The target is a DUF4878 domain-containing protein from Chitinophagaceae, and the sequence shown may be just one domain of it. The binder is a nanobody, numbered sequentially along its chain.

Target: MKKIISASFLFLFLCACNENKVSEQEPEDQKTDLNAATDFIRYALDGNYDKARKMVVPDSVNRQTIDLFEWDYRNKRSPEEKRSYRESSIHILQSRHLNDSVTILTYSNSFRNTPDSLKVVRINGQWLIDMSYRFQPKDTTRK

Starting nanobody: QVQLVESGGGLVQPGRSLRLSCAASGYVNISVYAAWYRQAPGKQRELVASIMMFGFIYYADSVKGRFTISRDNGKNTVYLQMNSLKPEDTAVYYCNVGFNNYWGQGTQVTVSS

Here is the predicted structure of the unmutated complex.
């Protein structure tokens, strides 16, 4: 008996005047480079690749790369490894802003405690993970 | 422009150790995926070890416990420490970055008395 909700539905039409919340698409864009990176790492460690995939740059290289990571997780990782990943903590060690659109994050996971790097890029106001295997010239700041 | 240069191969007796290095030049990003492959005469190239983002590491069963993959992102270099070498480890060892996108020219490892 669901209802009824139809009255709530009409009320929601008036709340659709909150399409000015569309100007707040920034709430999704409010996720910082740090938060995007930590969320992505957590999703990958937990094996939630449906969510992790939504956080990578939407190009063919990134899609292929995240798909290969999902395949590796499902087909190559033992239950013990998966448990250690789920139980691990994420430690952000350094955030280096190369420019307004590119951040290199240094982090470690408690299951190995070895520093590693993650590139995060801003595209159309949204911070996304770039898993490409080549830095672009714009990814450097020392010129 | 992108080069991967392996070094550290050689002729050693069984039971000894070697450390391979793979120096990446240019704008190669080794932090996503780096691997060591090997190819013995008459055999197909096989994955020996890989290190992925998040620190996920894989070893072939034939080398587990004897080989260690690592990398130094600051030096843009990938390593393979090979301990307790056996004659069946004899091969050309290749560095790979970006899954199948960048390959080194290989370094020969020969384990023989």

The target's site combines helix residues such as F40, L45 and F69, strand residues such as Y107 and N109, and loops that include M131 to F135. All three nanobody CDRs touch it. Every structure and outcome here is a computed prediction, untested by experiment. Each step mutates the current lead, the best design so far, and is compared with it.

## Step 1: M52F

Does M52F, in CDR2, raise binding? It doesn't; it lowers predicted binding sharply. Phenylalanine meets the target's F69 and D72 just as methionine does, and the binder even gains contacts with F40 and S117. The contacts don't explain the loss, though a rigid ring may fit differently from a flexible chain.

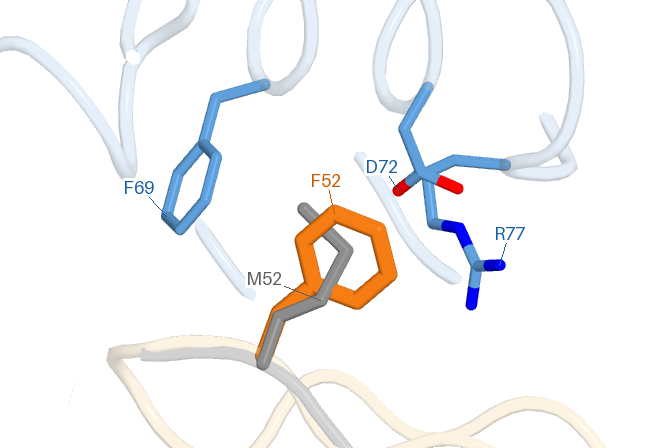
M52F beside the target's F69, D72 and R77, with the old side chain gray, the new one orange and target residues blue. Here and below, any dashes link polar atoms that lie close in one sampled model; a bond that most other predictions lack is treated as absent in the text.

## Step 2: M53A

M53A, also in CDR2, would impair recognition of the target. True? True, predicted recognition suffers. Methionine reaches the target's F69, L118 and M131, while alanine reaches only F69, probably leaving a hydrophobic space unfilled. Hydrogen bonds also rearrange, with those to the target's R112 and D116 lost and others to Y85 and R134 gained.

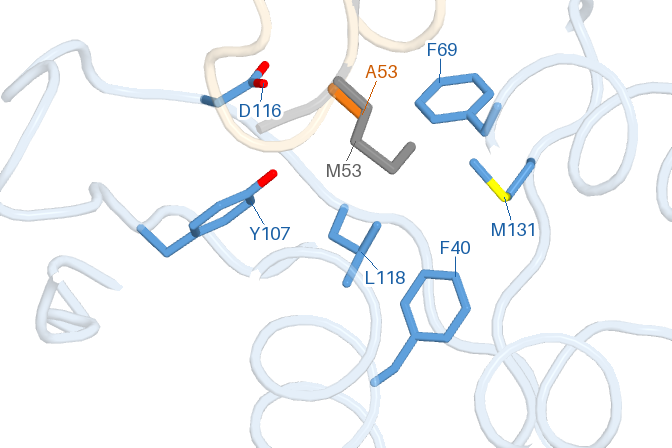
M53A with the target's F40, F69, L118 and M131.

## Step 3: F54Y

Does F54Y, in CDR2, affect how the nanobody binds? It seems to: predicted binding weakens greatly. Phenylalanine nestles among the target's F40, I41, A44, F69 and Y107, and its backbone hydrogen-bonds to Y107 and N109. The tyrosine variant cannot be placed reliably, so its contacts are unknown. This largely nonpolar pocket may have neither room nor a partner for a hydroxyl.

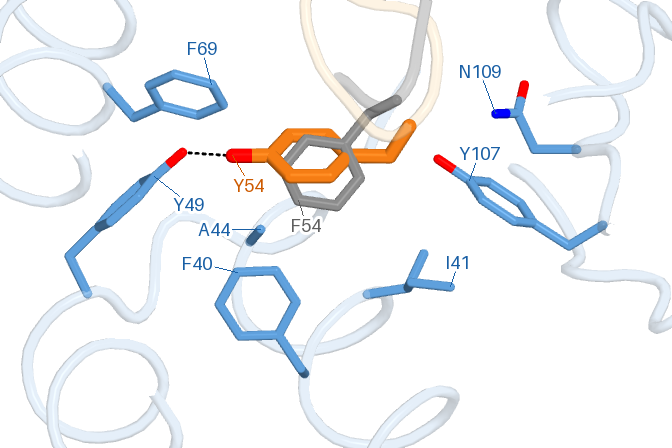
F54Y with the target's F40, I41, A44, F69 and Y107.

## Step 4: Y27F

Any binding penalty from Y27F, in CDR1? Yes, the model predicts one. Both rings rest against the target's F135, and both residues make a backbone hydrogen bond with it. Phenylalanine also touches P137, while contact with the target's Y133 passes from the binder's N101 to N100. These small shifts offer no clear cause.

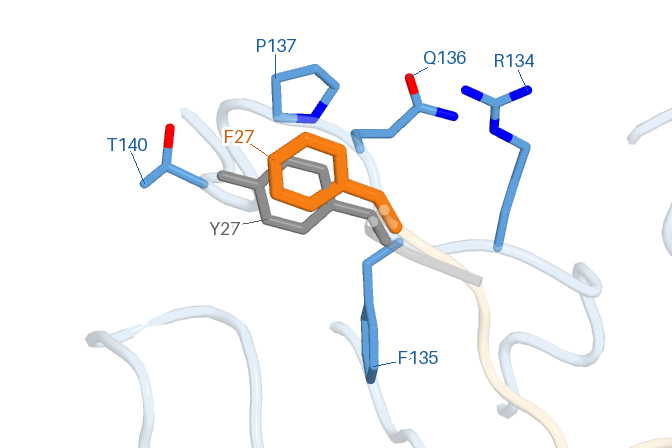
Y27F near the target's R134, F135 and P137.

## Step 5: Y27G

Does Y27G, at the same CDR1 position, raise binding? It does, as modelled, and this variant becomes the current lead. Glycine gives up the ring contact with the target's F135 but keeps the backbone hydrogen bond. The binder's V2 and G26 now engage the target's R134, and N73 touches S117, although the G55 bond to R112 and the Y102 contact with Y133 disappear. A flexible glycine may let CDR1 settle against the target's loop better than either ring does.

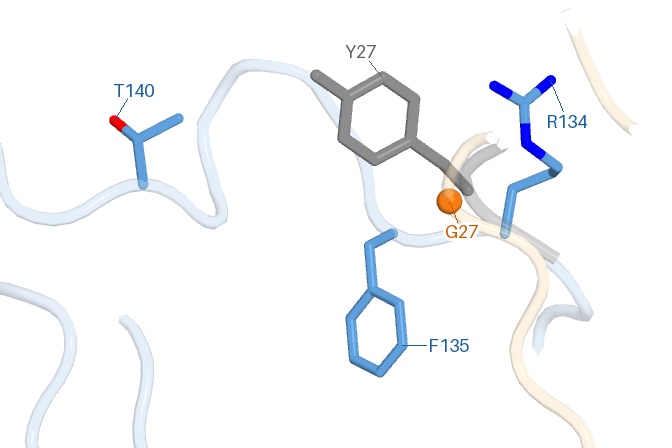
Y27G near the target's R134, F135 and T140.

## Step 6: M52W

M52W, in CDR2, would impair recognition. True? Not true; recognition is predicted to improve, and W52 joins G27 in the current lead. Tryptophan keeps methionine's partners, the target's F69 and D72, and the binder's G55 regains its backbone hydrogen bond to R112. The broad indole may cover this surface better. Since phenylalanine fares badly with the same partners, an aromatic ring alone is not the explanation.

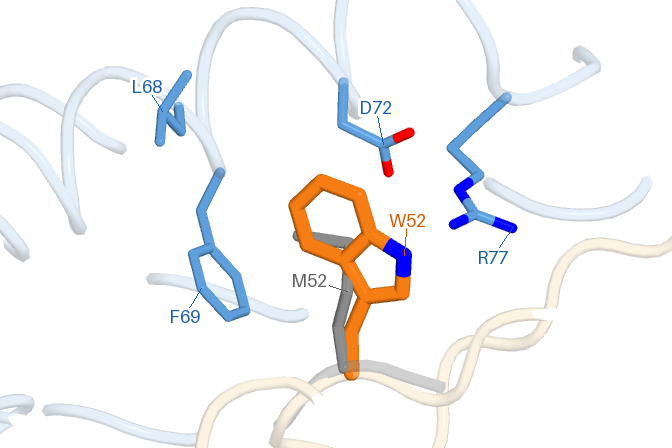
M52W with the target's L68, F69, D72 and R77.

## Step 7: G55T

Does G55T, in CDR2, affect binding? It seems to: modelled binding becomes far weaker. Glycine's backbone bond to the target's R112 gives way to a threonine contact with L45, and the whole nanobody shifts. CDR1 loses its backbone bond with the target's F135 and makes different bonds to Y133 and R134. Position 55 may need a backbone shape that glycine adopts most easily.

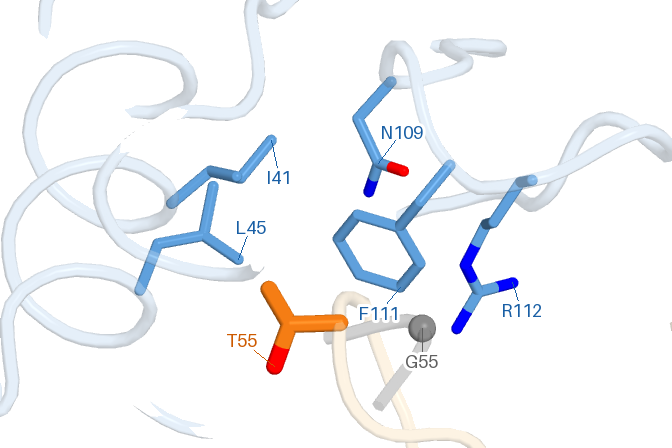
G55T with the target's L45, N109, F111 and R112, the old binder laid onto the new pose.

## Step 8: F54W

Any binding penalty from F54W, in CDR2? Yes, a large predicted penalty. Tryptophan stays in the pocket and adds side-chain contacts with the target's L45, Y107 and M131, but loses I41 and the backbone bond to Y107. The binder's V2 and V32 also let go of R134 and Y133, respectively. The bigger ring probably sits awkwardly, so touching more residues need not mean a better fit.

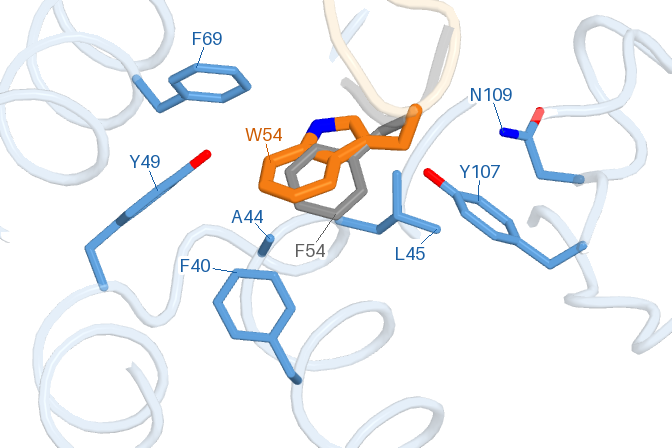
F54W with the target's F40, A44, L45, F69 and Y107.

## Step 9: G55F

Does G55F, in CDR2, raise binding? It doesn't; it lowers computed binding, though less than threonine does. Phenylalanine lies against the target's T114, P115 and D116, but the backbone bond to R112 is gone. The binder's W52 and M53 gain contacts, while V2 and G26 lose R134 and V32 loses F69. Both replacements for glycine break the R112 bond, which supports the idea that backbone geometry matters here.

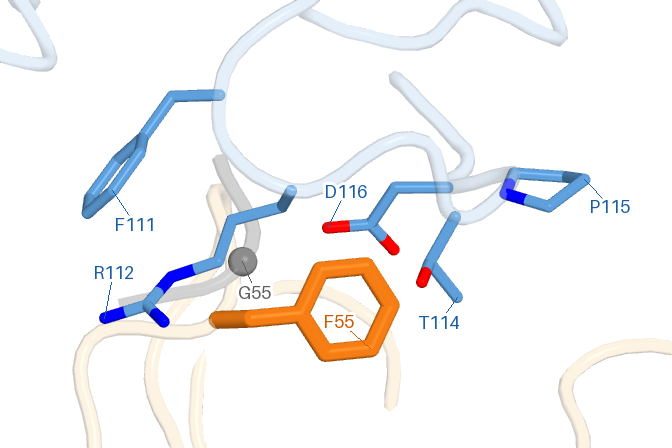
G55F with the target's R112, T114, P115 and D116.

## Step 10: Y58F

Y58F, at the end of CDR2, would impair recognition. True? Not true; predicted recognition stays about steady. Either ring only grazes the target's R77, so the hydroxyl probably contributes little. With no clear gain, the current lead keeps Y58.

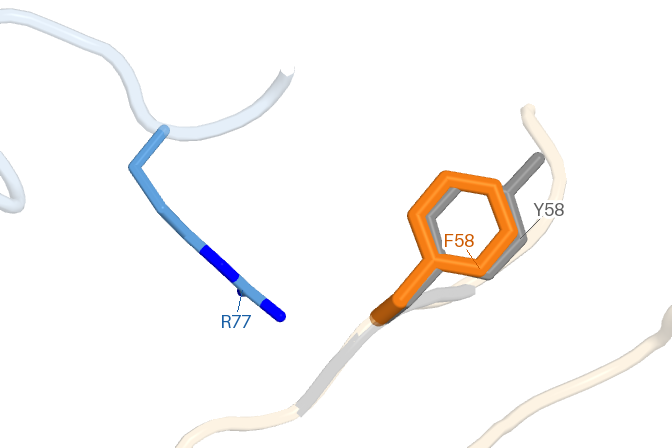
Y58F near the target's R77.

## Step 11: F54N

Does F54N, in CDR2, affect binding? It seems to: binding is expected to weaken severely, and no dependable bound arrangement emerges. A small polar amide is presumably a poor substitute for the ring that sits among the target's F40, I41, A44 and F69. Together with the tyrosine and tryptophan results, this suggests a pocket that selects for both size and nonpolar character.

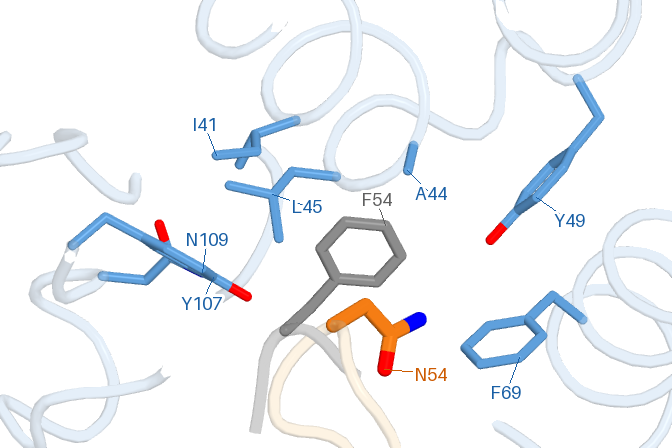
F54N with the target's I41, A44, F69 and Y107, the variant laid onto the earlier design's pose.

## Step 12: W52V

Any binding penalty from W52V, in CDR2? Yes, a heavy one in the model. Valine still touches the target's F69 but no longer reaches D72. The binder also loses hydrogen bonds to S132 and R134, and its V97 replaces N101 against Y133. Valine is probably too short, although the phenylalanine result shows that reach alone is not enough.

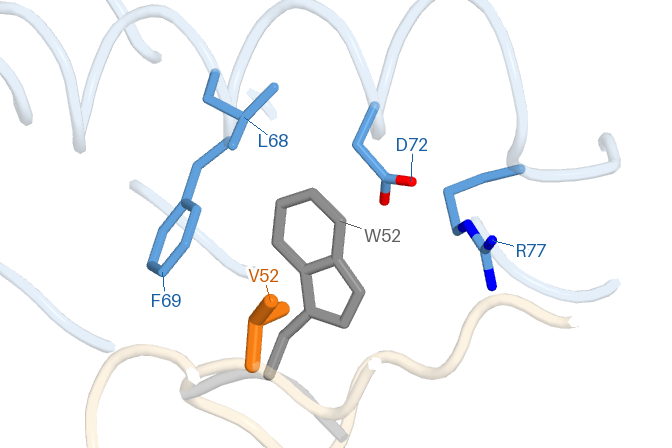
W52V with the target's L68, F69, D72 and R77.

## Step 13: F56D

Does F56D, in CDR2, raise binding? It doesn't; predicted binding falls steeply. Phenylalanine sits against the target's L45, Y85 and F111. Aspartate forms salt bridges with R77 and R112 and a hydrogen bond with Y85, but abandons L45 and F111 and comes close to the negatively charged D72. The binder's G55 and I57 also lose their backbone bonds to those arginines. The new polar contacts apparently cannot offset the lost packing, broken bonds and charge repulsion.

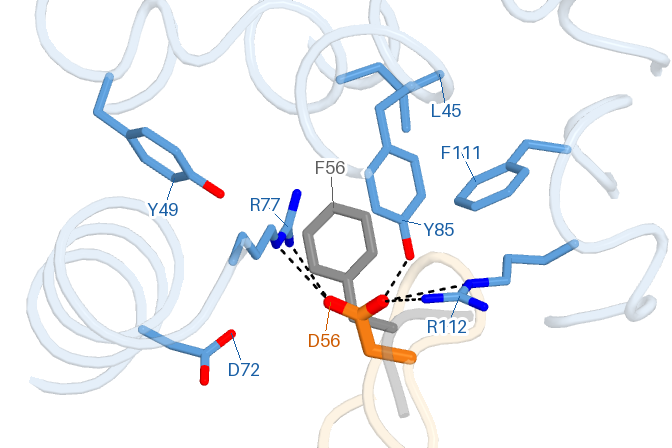
F56D with the target's L45, D72, R77, Y85, F111 and R112.

## Step 14: V28E

V28E, in CDR1, would impair recognition. True? True, and the predicted damage is large. Valine only brushes the target's Y133, R134 and F135, and glutamate brushes R134 and F135 without forming a salt bridge. The binder's V2 and G26 lose R134, and N29 loses its backbone bond with Y133. Valine may therefore matter by holding CDR1 in shape.

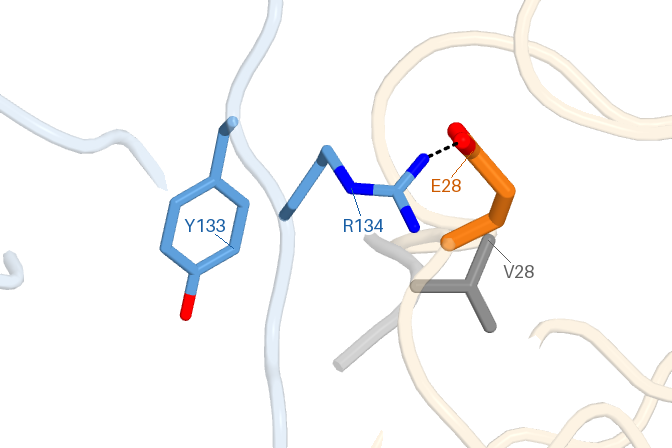
V28E near the target's Y133 and R134.

## Step 15: V32A

Does V32A, in CDR1, affect binding? It seems to: computed binding is much weaker. Valine fits against the target's F69, M131 and Y133, whereas alanine makes only glancing contact with F69 and M131. The binder's V2 and G26 again lose R134, and N29 loses its bond to S132. Valine's extra bulk probably helps seat the whole loop.

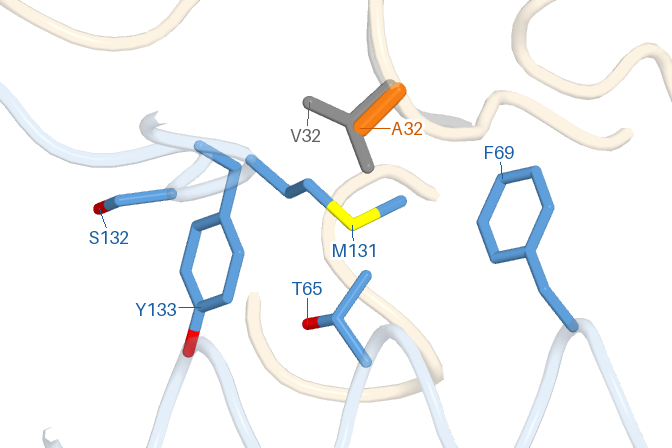
V32A with the target's F69, M131 and Y133.

## What this target wants

The best design carries Y27G and M52W. It is predicted to bind far better than the starting nanobody, and its modelled interface is a confident one.

Final nanobody: QVQLVESGGGLVQPGRSLRLSCAASGGVNISVYAAWYRQAPGKQRELVASIWMFGFIYYADSVKGRFTISRDNGKNTVYLQMNSLKPEDTAVYYCNVGFNNYWGQGTQVTVSS

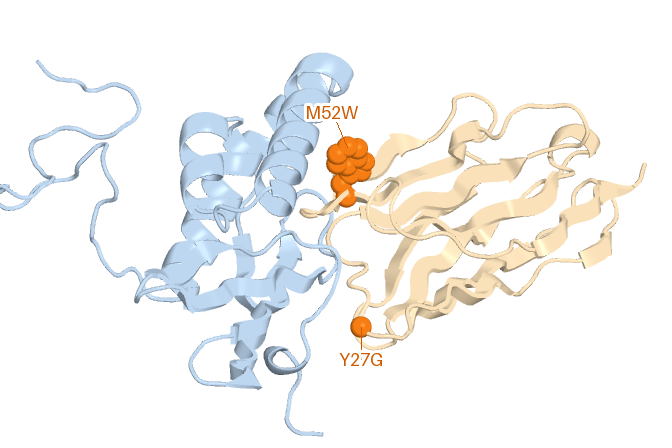
The whole final complex, target pale blue and binder pale orange, with side chains that differ from the start as orange spheres.

The predictions favor a hydrophobic core built on CDR2. It needs phenylalanine at binder position 54 for the pocket around the target's F40, I41, A44 and F69, and another at 56 against L45, Y85 and F111. Methionine at 53 reaches L118 and M131. Tryptophan is the best residue tried at 52, and glycine at 55 allows the backbone bond to R112.

In CDR1, the predictions favor glycine at 27 and valines at 28 and 32, with the binder's G26, G27 and N29 hydrogen-bonding along the target's S132 to F135. Binder position 58 accepts tyrosine or phenylalanine. CDR3 and the framework's R71 and N73 also touch the target, but no step mutates them.

The predictions argue against replacing F54 or G55, shortening the side chains at 32, 52 or 53, putting phenylalanine at 27 or 52, and placing acidic residues at 28 or 56. New contacts, even salt bridges, appear to be a poor trade when they disturb the hydrophobic fit or the backbone hydrogen bonds.